Side-chain substitutions in a minibinder for sirohydrochlorin cobaltochelatase

The binder covers a surface of bacterial sirohydrochlorin cobaltochelatase where helices and loops present aromatic rings, prolines and histidines among charged side chains. All structures and binding outcomes here are computed predictions rather than measurements.

Target sequence: MIPLIMTAFGTTSDALATYAHLDGMIRKNCPGDEIIWAYSSRRVTRELQRRENTSAIHLEEALGQFLARGISRVVVQSLHLFPGTEFHRLHAITRQSGLDCAIGLPLFTTPEDYDELGRILQPIVPPRPEQAILVLGHGTNHPVWTAYYSLEKILRRTFGDRLFVGVVEKSPDSSHLVDEIADAGYTEVGIIPLFLVNGMHYRRDIIGDGPATWLSRLRKRGIAGSCINHGLGLLPGVAELIVNHISAARGNLLPAS

Starting binder, 63 residues with three helices: MSPFLRRLLLEQLALFERLYADGGEEAARPRRPARRDVRETIERVDRLGEAEAAEQMGAEGEQ

Each trial is compared with the reference, the best design so far, beginning with this binder. Substitutions are always in the binder.

1. Binder L19, in helix 1, rests against target S150, K153 and I154, while binder R29, in helix 2, pairs with target E152 and E180. If we introduce L19A and R29E, does binding go down? No, it is predicted to hold steady. A19 retains only target K153, with which E29 forms a salt bridge. This and a new bridge from binder D22 to target R157 may offset the losses.

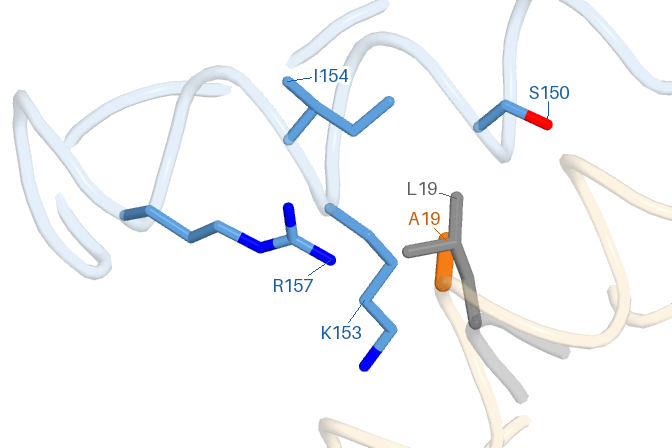
L19A near target S150, K153, I154 and R157, with the old side chain gray, the new one orange and target residues blue. Dashes in these pictures mark polar contacts in a single prediction; the description keeps to bonds found in a majority of the models.

2. In helix 3, binder M57 lies against target T85 and H142, and binder G58 grazes T85. Are M57E and G58E likely to hurt the interaction? No, the modelled interaction stays about the same. The binder shifts, E57 pairs with target R42, and E58 finds no lasting partner. The new salt bridge may compensate for the methionine's packing.

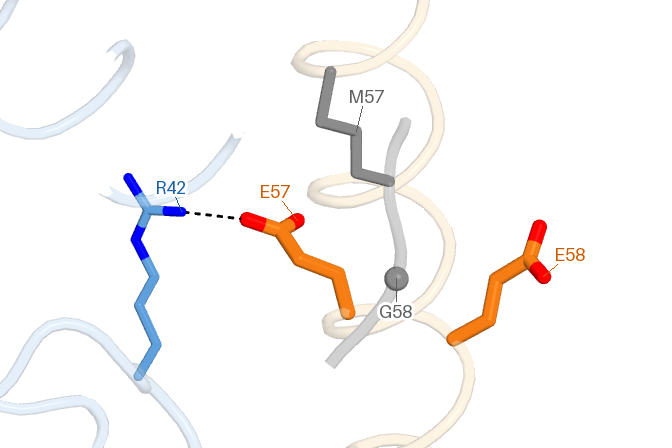
M57E and G58E with target R42, the old binder overlaid on the new pose.

3. Binder L5, in helix 1, touches target F87, H88 and H91. Would the L5I variant outcompete the reference? Plausibly not; they are predicted to be evenly matched. Isoleucine meets the same residues, suggesting that this aromatic patch accepts either hydrophobic shape.

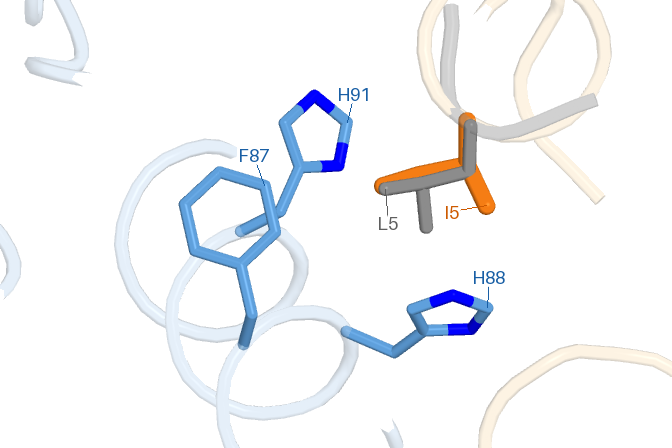
L5I beside target F87, H88 and H91.

4. Binder G61, in helix 3, only brushes target H138. After G61E, does the binder hold on more or less avidly? Apparently neither; predicted binding looks unchanged. The pose moves and E61 forms a salt bridge with target R43, perhaps too exposed to water to add much.

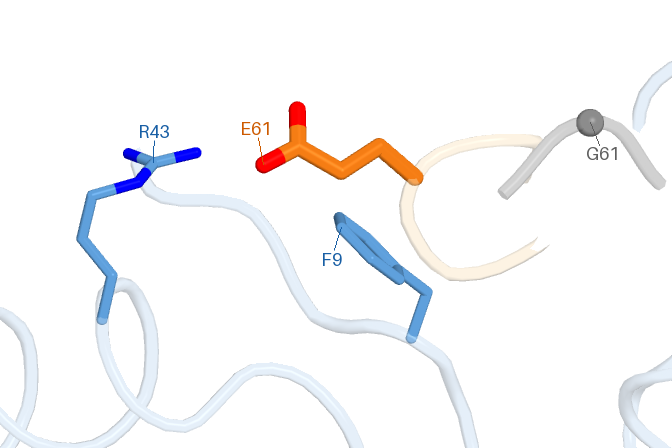
G61E with target F9 and R43, the old binder overlaid on the new pose.

5. Binder G58 makes glancing contact with target T85. Is G58A positive, negative or null for affinity? Null, by the prediction. The binder repositions, but the added methyl group has no consistent target contact, which may be why little changes.

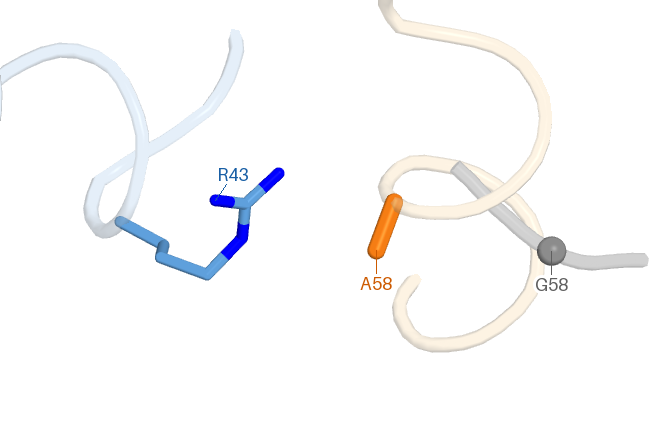
G58A with target R43, the old binder overlaid on the new pose.

6. Binder Q12, in helix 1, touches target P83 and hydrogen-bonds to target Y114 and the T109 backbone. Is Q12M an improvement or a regression? Neither; its computed binding is on par. Methionine keeps P83 and reaches target V144, plausibly trading hydrogen bonds for nonpolar contact of similar worth.

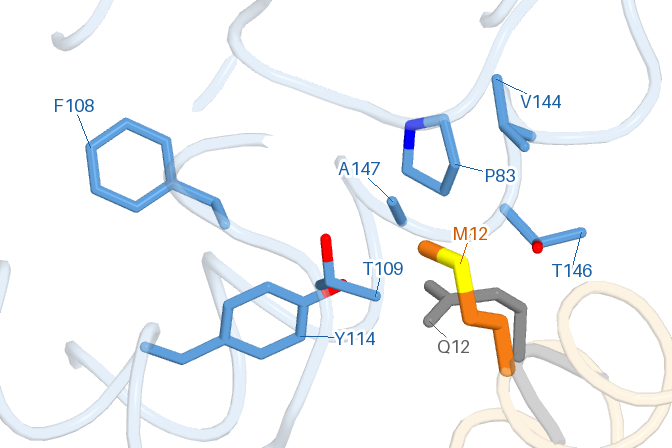
Q12M among target P83, T109, Y114 and V144.

7. Binder L9, in helix 1, sits against target H88, H142 and P143. If we introduce L9T, does binding drop? No, it is expected to hold. The shorter threonine scarcely reaches these residues. New contacts from binder Q12 to target V144 and binder D37 to target W145 may make up the difference.

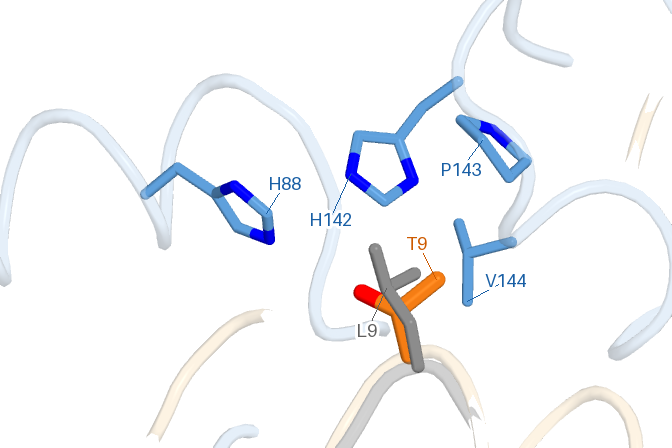
L9T near target H88, H142, P143 and V144.

8. Binder T41, in helix 2, touches target P143. Is T41Y likely to hurt the interaction? No, it is predicted to help greatly, and this variant becomes the reference. Tyrosine keeps P143, reaches target H88 and H142, and hydrogen-bonds to H88. Its ring probably fills space that threonine cannot span. Nearby, binder A34 and D37 gain contact with target W145.

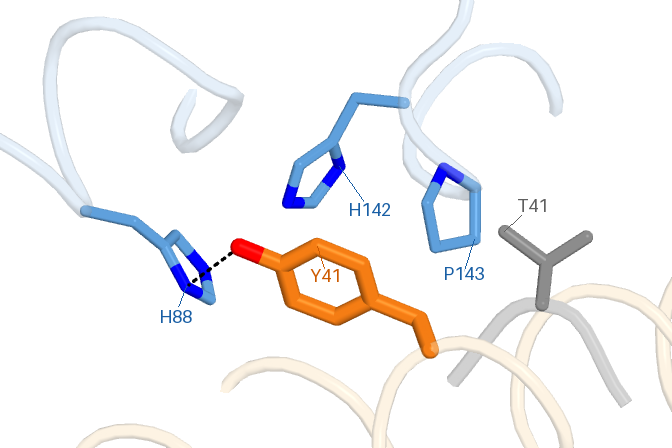
T41Y with target H88, H142 and P143, the old binder overlaid on the new pose.

9. Binder A59, in helix 3, skims target E86 and K170. Would the A59K variant outcompete the reference? Plausibly not; the modelled designs are about level. Lysine finds no stable partner, and neighbouring binder E60 loses its hold on target T140 and N141, apparently at little cost.

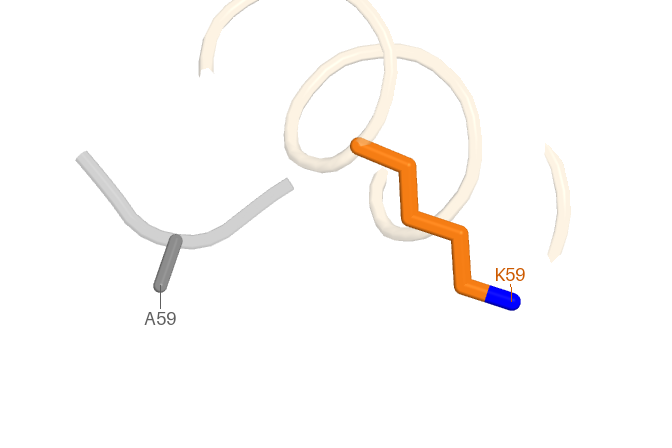
A59K, the old binder overlaid on the new pose, with no target residue close enough to draw.

10. Binder E60, in helix 3, hydrogen-bonds with target T85, E86, T140 and N141 and pairs with target K170. After E60P, is binding more or less avid? Neither, the prediction suggests. Proline gives up that network and touches target F9. The contacts do not explain why so much can be lost without penalty.

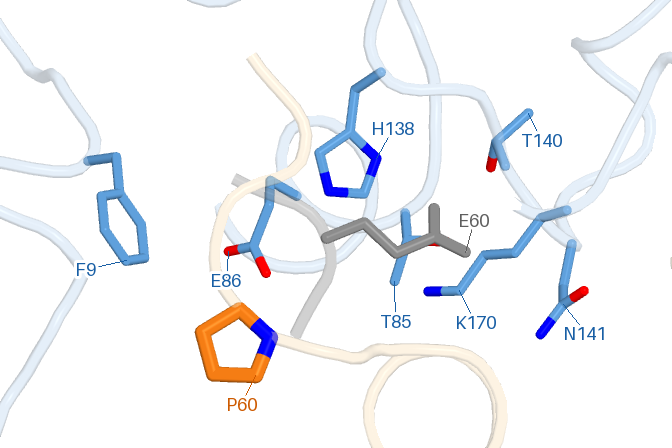
E60P with target F9, T85, E86, T140, N141 and K170.

11. Binder P33, in helix 2, hardly reaches target W145. Is P33K positive, negative or null for affinity? Positive, as computed, so K33 joins Y41 in the reference. Lysine lies against W145, and binder D37 gains contact with target P143. The long side chain probably suits the broad indole ring, although removing proline may also help the helix.

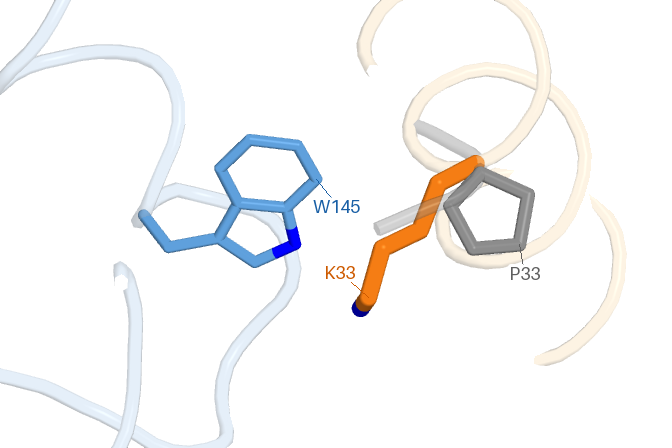
P33K beside target W145.

12. Binder E60 still hydrogen-bonds to target T85, T140 and N141 and pairs with target K170. Is E60A an improvement or a regression? Neither; predicted binding is comparable. Alanine merely brushes target F9 and E86. Together with E60P, this suggests that the glutamate's polar contacts do little more than repay the cost of leaving water.

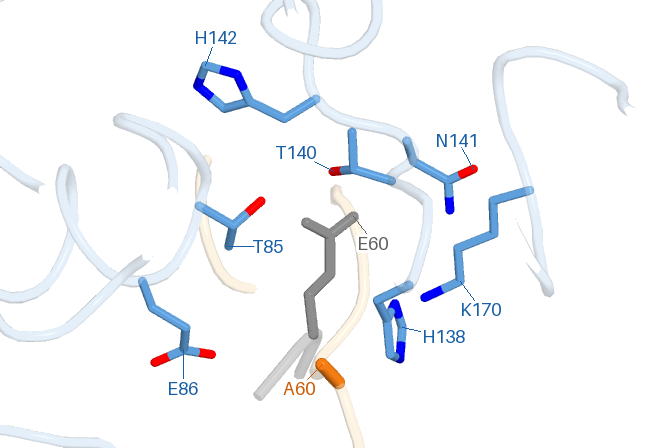
E60A near target T85, E86, T140, N141 and K170.

13. Binder A34, in helix 2, rests on target W145. If we introduce A34I, does binding go down? Yes, predicted binding drops, and A34 stays. Isoleucine touches target P143 and T146 as well as W145, while binder L8 loses target P83. The branched bulk may disturb how the helices sit, so more contact need not mean a better fit.

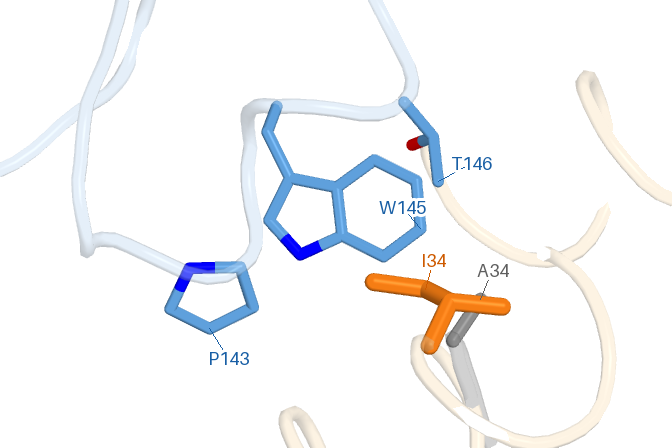
A34I against target P143, W145 and T146.

14. Q63, at the binder's tip, lightly touches target F9, F195, M200 and H201. Is Q63E likely to hurt the interaction? No, it is expected to stay about the same. Glutamate meets F9, pairs with target R43 and makes backbone hydrogen bonds with M200 and H201. Pinning down a flexible end may cost as much as these contacts return.

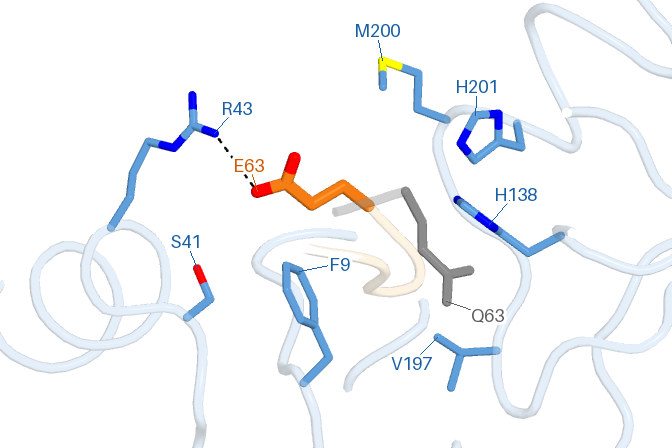
Q63E with target F9, R43, M200 and H201.

15. Binder E50, in helix 3, hydrogen-bonds to target H91. Would the E50D variant outcompete the reference? Plausibly not; they look evenly matched in the prediction. The shorter aspartate only grazes target H91 and A92, suggesting that the hydrogen bond contributes little.

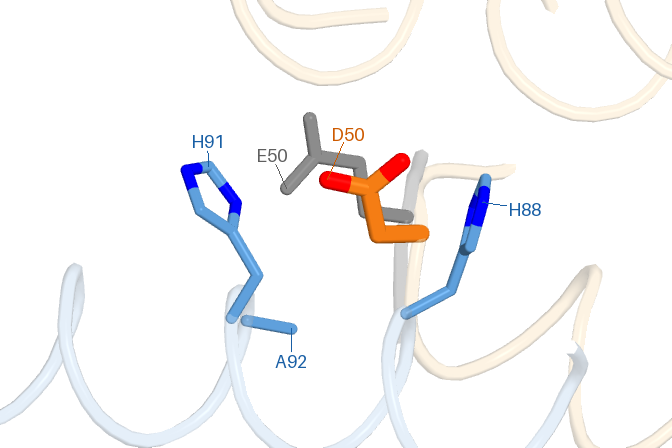
E50D near target H88, H91 and A92.

16. Binder L8, in helix 1, contacts target P83 and F87. After L8V, does the binder hold on more or less avidly? Apparently neither; modelled binding is unchanged. Valine keeps only P83, but binder L5 picks up F87, so neighbouring hydrophobic residues may cover for each other.

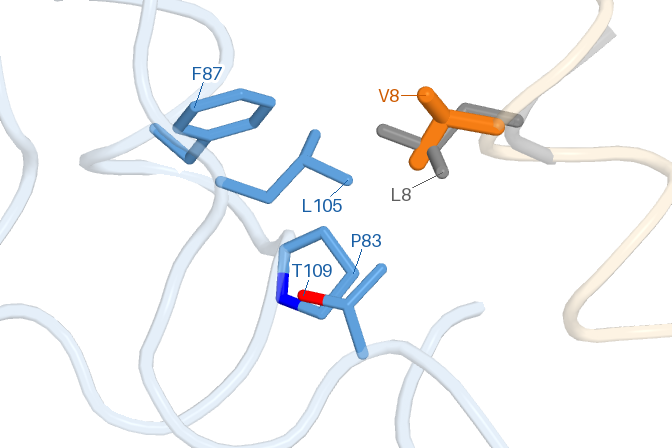
L8V among target P83, F87, L105 and T109.

17. Binder G58 skims target T85 and R89, and the backbone of binder G61 hydrogen-bonds to target E86. Are G58A and G61E together positive, negative or null for affinity? Positive, by the prediction, and both enter the reference. A58 remains peripheral, while E61 hydrogen-bonds to target T85, T140, K170 and the N141 and H142 backbones. Binder Y41 loses its hydrogen bond to target H88. Alanine may steady helix 3 while glutamate anchors it, but neither can take sole credit. Each is neutral alone in the starting binder, so the gain may depend on their pairing or on the intervening substitutions.

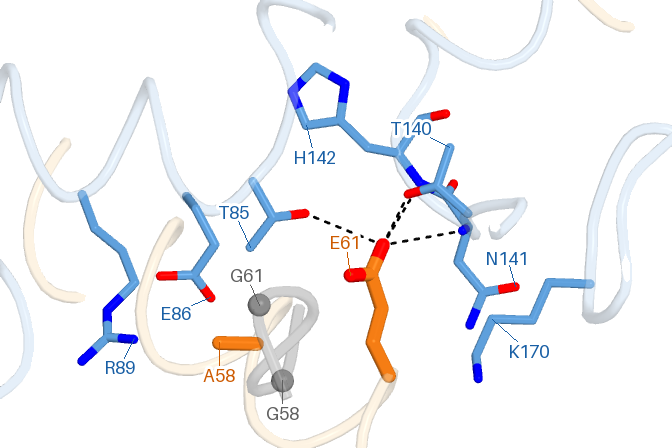
G58A and G61E with target T85, E86, R89, T140, N141, H142 and K170, the old binder overlaid on the new pose.

18. Binder Y20, in helix 1, lies against target Y149 and K153 and hydrogen-bonds to the Y149 backbone; binder A54, in helix 3, touches target H88 and R89. Is Y20N with A54E an improvement or a regression? A predicted regression, so neither is kept. N20 scarcely reaches the tyrosine's partners, E54 retains the alanine's, and binder Q12 loses its hydrogen bond to target Y114. Losing the ring is a plausible cause, but crowding by the glutamate cannot be excluded.

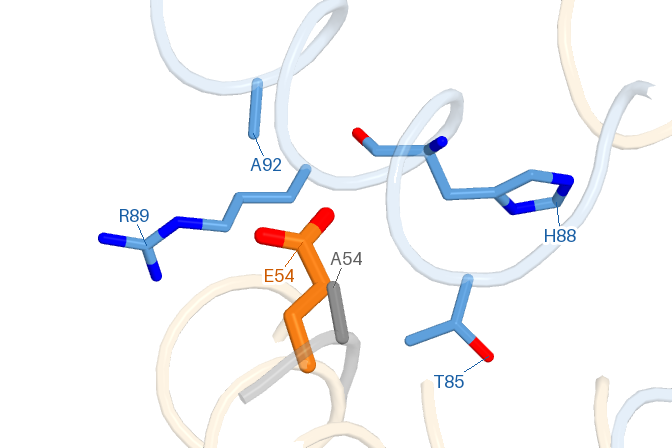
A54E near target T85, H88, R89 and A92.

The best design overall carries P33K, T41Y, G58A and G61E. It is predicted to bind far better than the starting binder, with a confidently modelled interface.

Its sequence: MSPFLRRLLLEQLALFERLYADGGEEAARPRRKARRDVREYIERVDRLGEAEAAEQMAAEEEQ

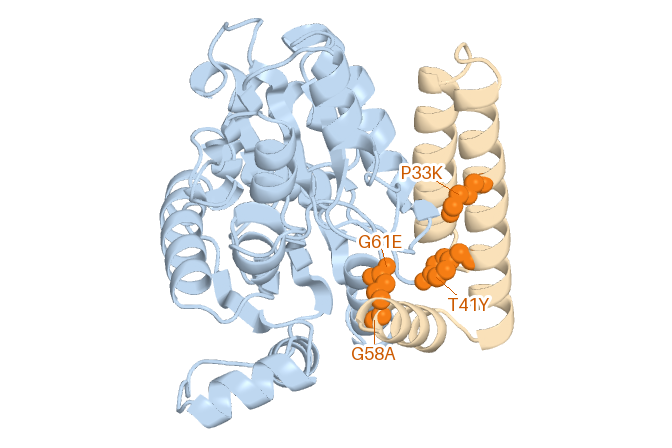
The whole final complex, with the target pale blue, the binder pale orange and side chains that differ from the start as orange spheres.

The predictions favor, above all, tyrosine at binder position 41, against target H88, H142 and P143. Its packing persists in the best design even without its hydrogen bond. Beside target W145, they favor lysine over proline at binder position 33 and small alanine over isoleucine at 34. In helix 3, they favor A58 together with E61, whose polar groups meet target T85 and the loop from T140 to H142.

Helix 1 supplies much of the remaining interface. Binder F4, L5, L8 and L9 cover the patch around target F87, H88 and H91, while binder L15, F16, L19 and Y20 cover the region around target Y149 and S150. Mostly hydrophobic side chains suit this face, with some latitude at positions 5, 8 and 9 and either glutamine or methionine at 12. The predictions argue against branched bulk at 34 and against combining Y20N with A54E, and they give no reward for simply adding salt bridges to target R42 or R43.